Engineer: The target is N-alpha-acetyltransferase 40 from Entomobryomorpha: MSKLIFKCEKKTLQEKTNEDPGVGKAVKNAHLLENPLETLESLAIGSELKNGKKCEVKHFKAQQLSASQEKWLMDLMTRNMKHMYKKALDGWRPKKKWKEMTEKTSRYLIATVDGKPVAFSHFRFDMDYGREVLYCYEIQVESATRSIGLGKLIMEILEKMASQANLPLVVLTVFKFNLPSLGFFKNLGYDVDETSPGDDEFKDYVIMSKSVC

The starting minibinder is: RRLFDDMNQTAELDGKPFDRRTGTFAGLSAARALKLIDRTIDAVERALAETDDTEFEVVLTLVAKGRRFRAVATYRSNPDDGSILLEIELTPA

Computed backbone of the complex, before any changes:
Amino acid sequence: MSKLIFKCEKKTLQEKTNEDPGVGKAVKNAHLLENPLETLESLAIGSELKNGKKCEVKHFKAQQLSASQEKWLMDLMTRNMKHMYKKALDGWRPKKKWKEMTEKTSRYLIATVDGKPVAFSHFRFDMDYGREVLYCYEIQVESATRSIGLGKLIMEILEKMASQANLPLVVLTVFKFNLPSLGFFKNLGYDVDETSPGDDEFKDYVIMSKSVC
Amino acid sequence: RRLFDDMNQTAELDGKPFDRRTGTFAGLSAARALKLIDRTIDAVERALAETDDTEFEVVLTLVAKGRRFRAVATYRSNPDDGSILLEIELTPA
């Protein structure tokens, strides 16, 4: 009979051994990057939207966000997603969401058009069930600038960023009832991830992923 | 964020080291098996929020790929020296 044993231990005498054996080398190296867009700036600067306007995408660590950027991020998150979270099993929990968005390892792409922020992504370089991934926590676009290619541009940048950091997978979570987002990611080549909840788990979300090697 | 994320973690399959990237367990990929472990850890954290006990057990039945698995988590802490041990045993049900 097959048996898998998993142990977590903390011993006071061995506290000084602080090496994190669960974090892969690519993720460790990715965490050292100050600006992962440096080698991709031509993609971020040269992007032209369907309406002919030029889009600029910049990277920020969560700690580098200004107060006005923080307000805009949470305001856009609220405007776009509160109604969906209120339909979700876990509900809308703004303090928990903001804590998640400001974690030490949280990173942002912010897209601007004519100097105005119009979209963002919250992402992390992380371990996901033993896999080294770029995890896209959020992608949010102002309603006035939808359908002009911003979402696709941001996802392309995330995918190239992951590939360049030797992270072979981009992972994200979508509500099952959010049909527009499901279609959007499907069209970008995302499929249901093997760790996505099964039907017998009665979850209202799916985990999707794309290989970017 | 997670209580156990900063602790020393090991995994063994039938007494041998389990490769957390490429291993398999009872027909599950390593990622699927670790997902079951993570769900068990979530249950332990919920139990910790509800008790002051320094030792307790959590037993779950979990499903993956249409199959049932039994998870038995044993939690032990010692307030005198700050040591903590969580052991999770996962078996086909």

Analyst: All structures and binding changes here are computed predictions, not measurements.

Engineer: What happens with valine in place of the binder's Ile37, which touches target Phe6, and arginine in place of Ala47, which has no steady contact?

Analyst: This variant is predicted to strengthen binding greatly and becomes the reference. The smaller Val37 still meets Phe6, while Arg47 makes no lasting target contact. The contacts don't explain the gain.

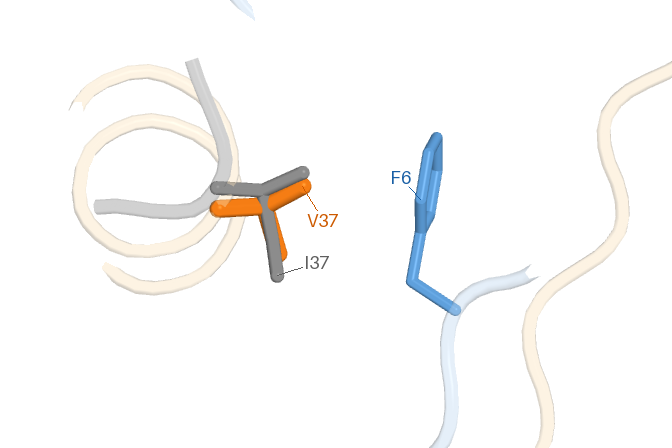
Valine in place of Ile37 beside target Phe6, with the old side chain gray, the new one orange and the target blue. Throughout, dashed lines are the polar contacts of just the one model drawn; the text goes by what most predictions agree on, which may be fewer bonds.

Engineer: Next comes tyrosine in place of Thr10, whose backbone bonds to target Lys7, and asparagine in place of Leu85, which rests against target Glu9.

Analyst: The pair is predicted to weaken binding sharply. Tyr10 keeps the backbone bond and reaches Glu9, but Asn85 only grazes that residue. Losing leucine's nonpolar cover may be the cost.

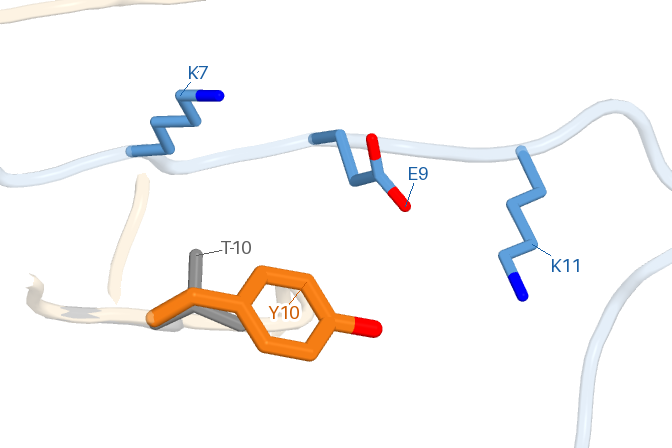
Tyrosine in place of Thr10, with target Lys7, Glu9 and Lys11.

Engineer: And leucine in place of Phe25, which lies across target Ser2, Lys3 and Leu4, with valine in place of Leu85, by target Glu9?

Analyst: That is predicted to diminish binding greatly, and the binder's placement becomes uncertain. Both side chains shrink, so lost packing is plausible.

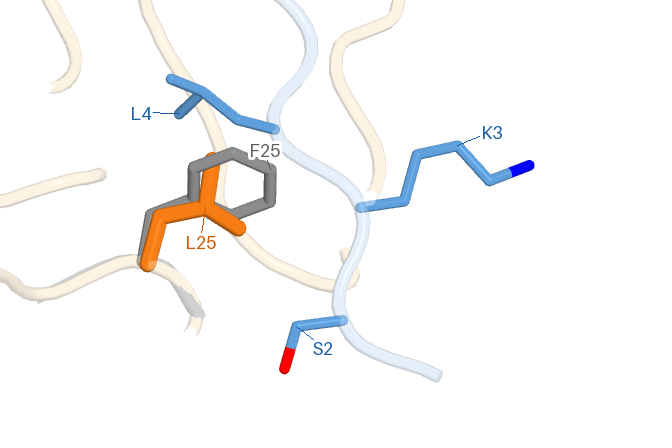
Leucine in place of Phe25, with target Ser2, Lys3 and Leu4.

Engineer: What about serine in place of Leu34, against target Tyr129, and methionine in place of Leu90, which touches target Leu4 and bonds to its backbone?

Analyst: The variant is predicted to weaken binding severely, with no reliable arrangement emerging. Small, polar serine probably covers Tyr129 poorly, though Met90 could also be responsible.

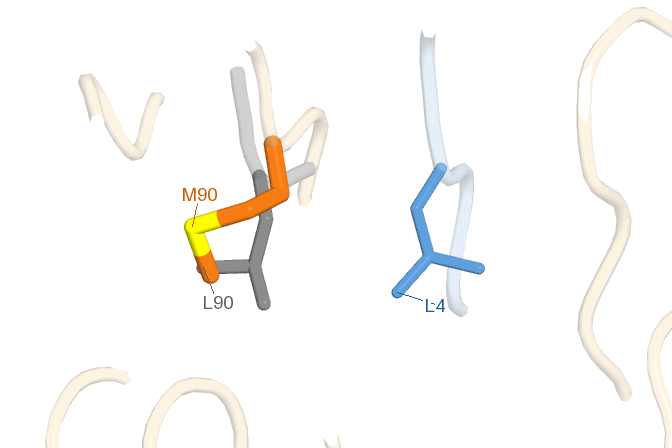
Methionine in place of Leu90, with target Leu4.

Engineer: Arg21 and Arg39 start with salt bridges to target Glu132 and Glu201, respectively. Suppose we put proline in place of Arg21 and tyrosine in place of Arg39.

Analyst: Together they are predicted to diminish binding greatly, leaving the complex poorly defined. Neither can form a salt bridge, and proline may also distort its loop.

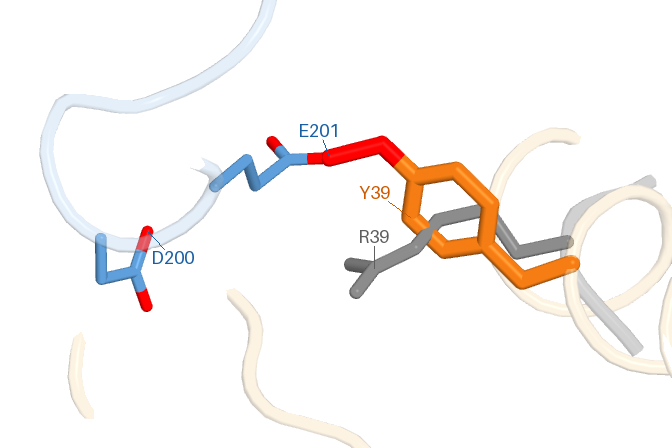
Tyrosine in place of Arg39, with target Asp200 and Glu201.

Engineer: How does glycine in place of Phe18, which touches target Leu4, fare with tryptophan in place of Pro92, which touches target Met1?

Analyst: This is predicted to weaken binding heavily, and no trustworthy binding position appears. Glycine presumably uncovers Leu4 and loosens the loop, but tryptophan's bulk may matter too.

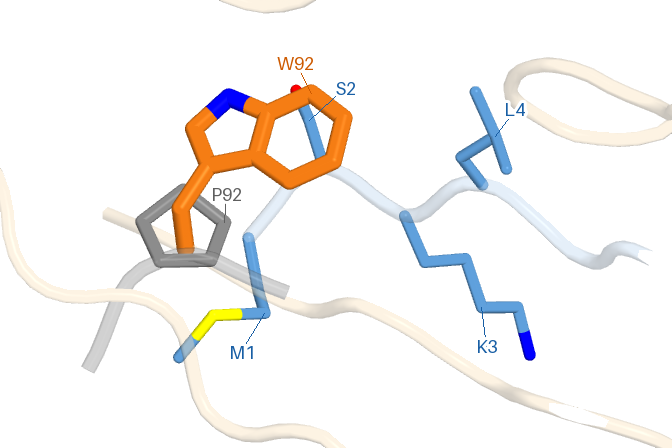
Tryptophan in place of Pro92, with target Met1 through Leu4.

Engineer: Now take tyrosine in place of Leu34, beside target Tyr129, and threonine in place of Val59, which has no steady contact.

Analyst: The variant is predicted to boost binding and becomes the reference. Tyr34 spans target Phe6, Tyr129 and Gly130, and the binder's Arg20 shifts from Phe6 to target Met127 and Gly130. The broad ring likely suits this aromatic patch. Thr59 gains no contact, though its contribution isn't separated.

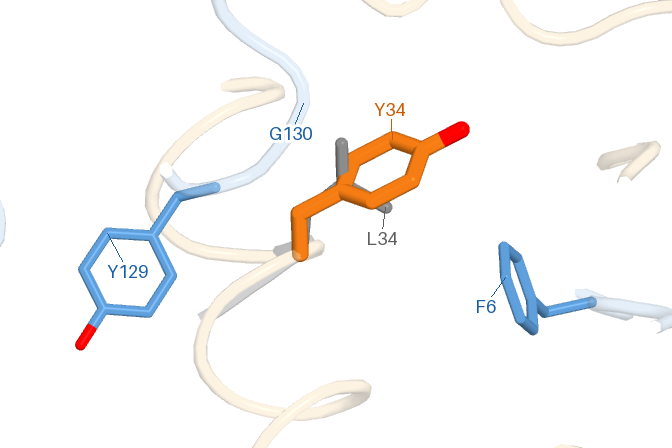
Tyrosine in place of Leu34, with target Phe6, Tyr129 and Gly130.

Engineer: Arg32 forms a salt bridge and a hydrogen bond with target Glu194. What about proline in place of Arg32, plus leucine in place of Tyr34 on that aromatic patch?

Analyst: They are predicted to weaken binding greatly. Pro32 touches Glu194 without either bond, Leu34 misses Gly130, and the binder's Arg20 loses its packing with Met127 and Gly130. Proline may also strain the helix.

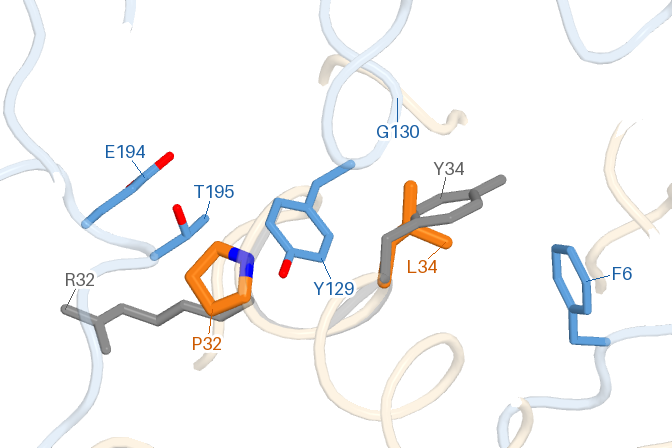
Leucine in place of Tyr34 and proline in place of Arg32, with target Phe6, Tyr129, Gly130 and Glu194.

Engineer: And methionine in place of Tyr34, on the same patch, with glutamine in place of Asp81, which touches target Thr12?

Analyst: That is predicted to diminish binding sharply. Met34 keeps Phe6 and Tyr129 but misses Gly130, Arg20 again loses its packing, and Gln81 only brushes Thr12. A flexible chain may be a poor substitute for the ring.

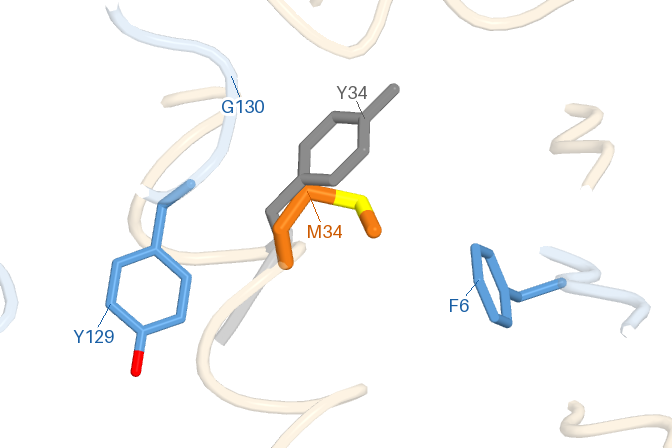
Methionine in place of Tyr34, with target Phe6, Tyr129 and Gly130.

Engineer: Consider methionine in place of Arg32, the partner of target Glu194, and methionine in place of Ile41, which just skims target Phe6.

Analyst: This variant is predicted to strengthen binding, so it becomes the reference. Met32 gives up the salt bridge but lies along target Glu194 and Thr195, while Met41 settles against Phe6. Added packing at either site may outweigh the lost charge pairing.

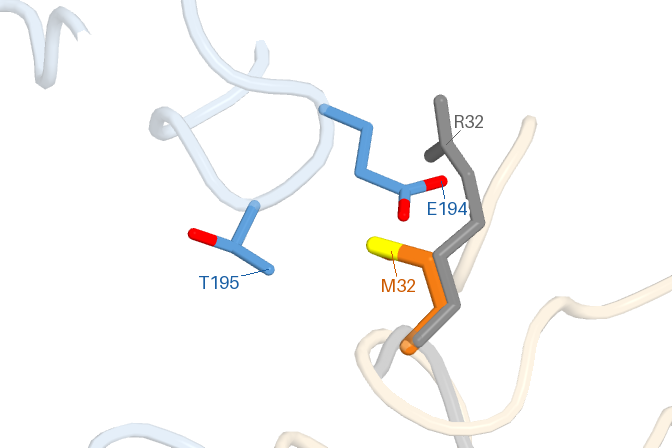
Methionine in place of Arg32, with target Glu194 and Thr195.

Engineer: Met7 covers target Cys8, Glu9 and Lys10, and Gln9 meets target Phe6, Cys8 and Gly22. What follows from glutamate in place of Met7 and phenylalanine in place of Gln9?

Analyst: The pair is predicted to diminish binding. Phe9 contacts target Phe6, Lys7 and Cys8, but Glu7 moves to target Val23, and the binder's Asn8 loses its backbone bond to Glu9. The strand pairing seems to fray there.

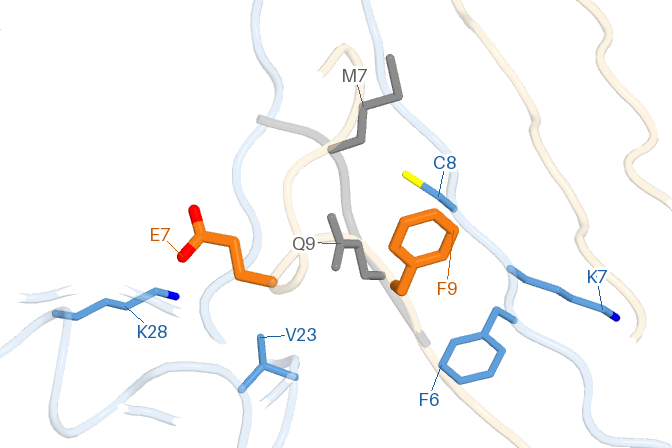
Glutamate in place of Met7 and phenylalanine in place of Gln9 near target Phe6, Cys8 and Val23, with the old binder laid onto the new pose.

Engineer: What of threonine in place of Arg39, now only grazing target Glu201, and arginine in place of Ile84, which touches target Lys10 and bonds to its backbone?

Analyst: Predicted binding is about unchanged, and the reference stays. Thr39 has no steady contact, and Arg84 keeps only the backbone bond. A new salt bridge from the binder's Asp6 to Lys10 may compensate.

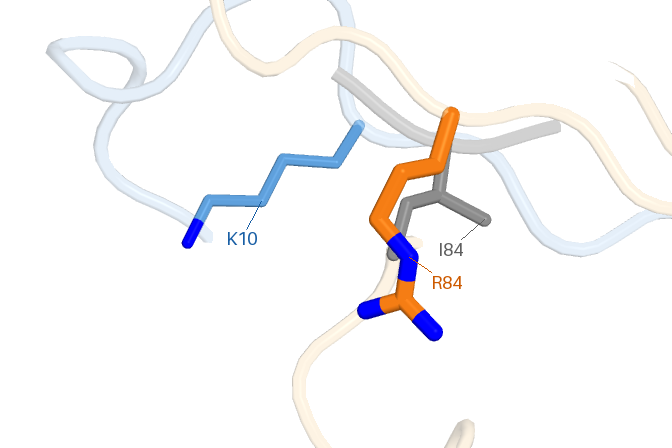
Arginine in place of Ile84, with target Lys10.

Engineer: Arg20 rests on target Met127 and Gly130, hydrogen-bonding to the latter's backbone. What about proline in place of Arg20 and leucine in place of its fellow Gly130 contact, Tyr34?

Analyst: These are predicted to weaken binding. Pro20 cannot donate that hydrogen bond and only skims target Tyr129 and Gly130. Leu34 also misses Gly130, so either mutation could contribute.

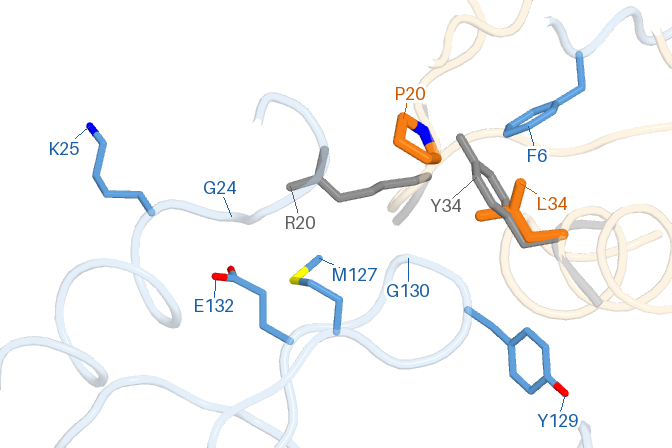
Leucine in place of Tyr34 and proline in place of Arg20, with target Phe6, Met127, Tyr129 and Gly130.

Engineer: And glutamate in place of Ala11, lightly touching target Ile5 and Phe6, with asparagine in place of Ala31, against target Arg131?

Analyst: The variant is predicted to diminish binding greatly, and where the binder sits becomes unclear. One or both sites may lack room for a larger, polar group.

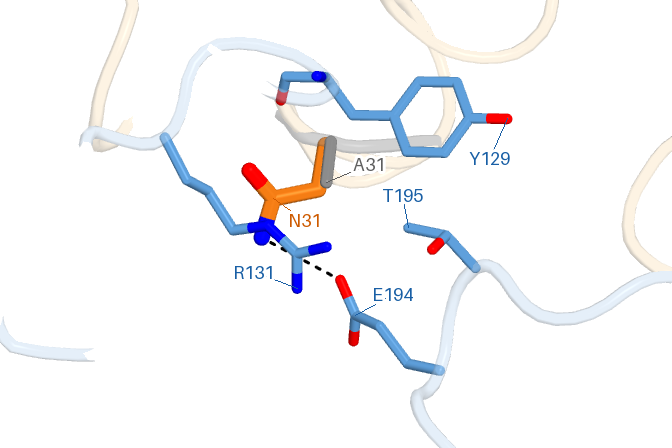
Asparagine in place of Ala31, with target Tyr129, Arg131 and Glu194.

Engineer: Next is threonine in place of Met32, along target Glu194 and Thr195, with tryptophan in place of Thr91, against target Lys3.

Analyst: That combination is predicted to weaken binding substantially. Trp91 still meets Lys3, but Thr32 hardly reaches Glu194 and loses Thr195. Position 32 seems to need length, though tryptophan's part is unresolved.

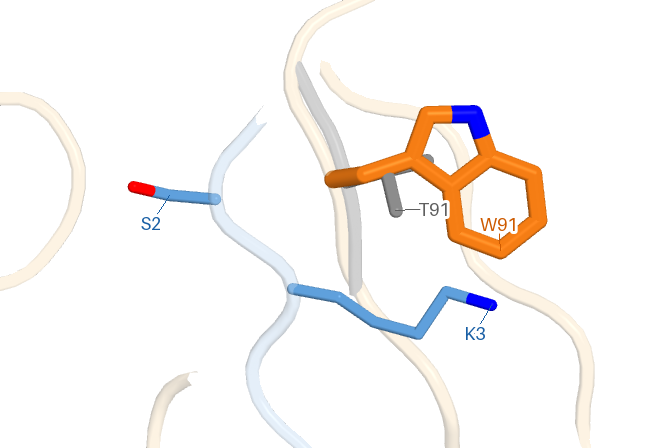
Tryptophan in place of Thr91, with target Ser2 and Lys3.

Engineer: How about tyrosine in place of Asp6, which brushes target Pro21, and threonine in place of Asn8, backbone-bonded to target Glu9?

Analyst: Predicted binding holds roughly level, so the reference stands. Tyr6 only grazes target Asp20 and Pro21. Thr8 keeps the bond, which uses main-chain atoms and so probably tolerates the swap.

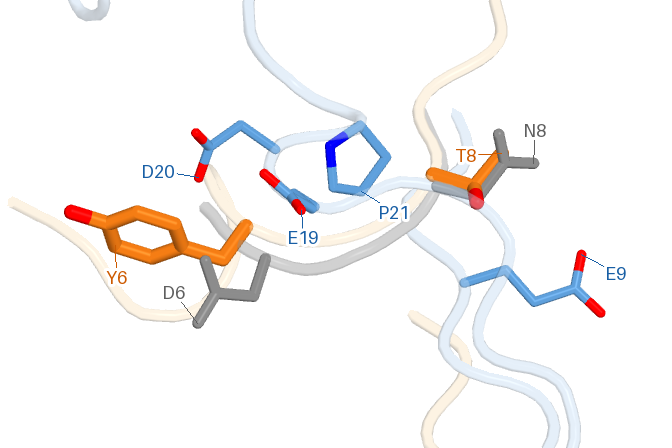
Threonine in place of Asn8 and tyrosine in place of Asp6, with target Glu9, Asp20 and Pro21.

Engineer: Then what about threonine in place of Asn8, by target Glu9, with leucine in place of Tyr34, on target Phe6, Tyr129 and Gly130?

Analyst: This is predicted to diminish binding. Thr8 retains its bond, while Leu34 and the binder's Arg20 both lose packing with Gly130. Since Thr8 appears tolerated alongside Tyr6, the missing ring is the likelier cause.

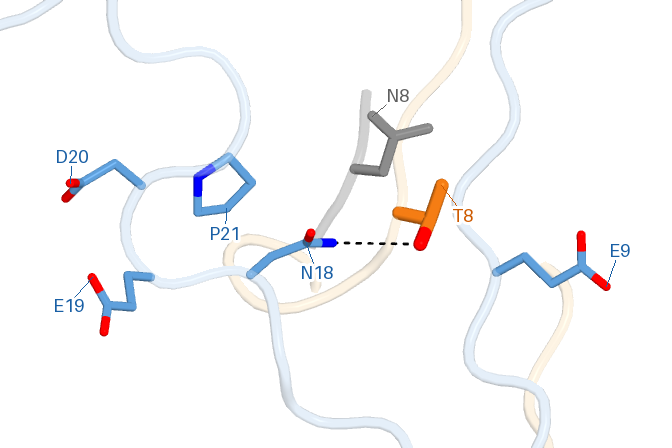
Threonine in place of Asn8, with target Glu9, Asp20 and Pro21.

Engineer: Phe25 covers target Ser2 through Leu4. Lys35 touches target Tyr129, hydrogen-bonds to Thr195 and pairs with Glu201. What about tyrosine in place of Phe25 and arginine in place of Lys35?

Analyst: The variant is predicted to weaken binding greatly. Both keep those contacts, and Tyr25 adds a hydrogen bond to Ser2's backbone. The binder's Met32 slips off target Glu194, but the contacts hardly explain so large a loss.

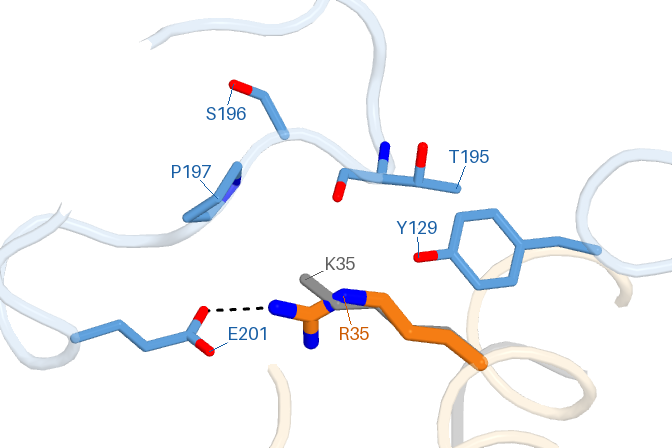
Arginine in place of Lys35, with target Tyr129, Thr195 and Glu201.

Engineer: Which design is best overall?

Analyst: The reference carrying Met32, Tyr34, Val37, Met41, Arg47 and Thr59, which is predicted to bind far more strongly than the start, with a confidently modelled interface: RRLFDDMNQTAELDGKPFDRRTGTFAGLSAAMAYKLVDRTMDAVERRLAETDDTEFEVTLTLVAKGRRFRAVATYRSNPDDGSILLEIELTPA

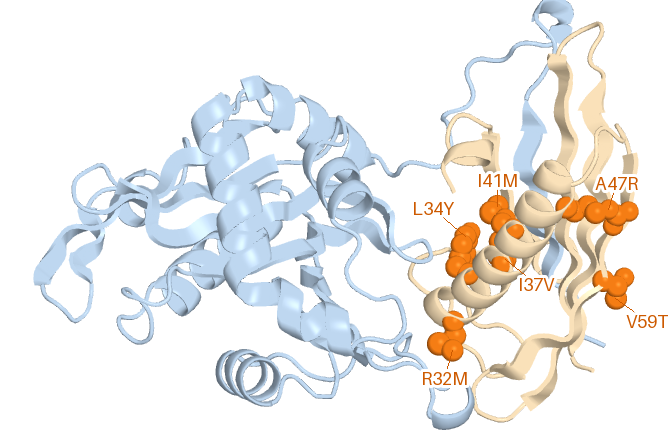
The final complex, with the target pale blue, the binder pale orange and the changed side chains as orange spheres.

Engineer: What does this target want from a binder?

Analyst: The predictions favor backbone pairing on both sides of the target's Lys3 to Lys10 stretch, through binder positions 8 to 14 and 84 to 90. They favor nonpolar cover from binder Phe18, Phe25 and Leu90 at target Leu4, Val37 and Met41 at target Phe6, and Met7 and Leu85 near target Glu9.

On the binder's helix, they favor aromatic Tyr34 at target Phe6, Tyr129 and Gly130, a long Met32 along target Glu194 and Thr195, and positive Lys35 by target Glu201. Binder Arg20 supplies a hydrogen bond to Gly130.

Because the mutations come in pairs, individual effects remain inferences. Still, the predictions argue against shrinking binder positions 18, 25, 32, 34 or 85, putting larger polar groups at 11 and 31, or introducing proline at 20, 21 or 32.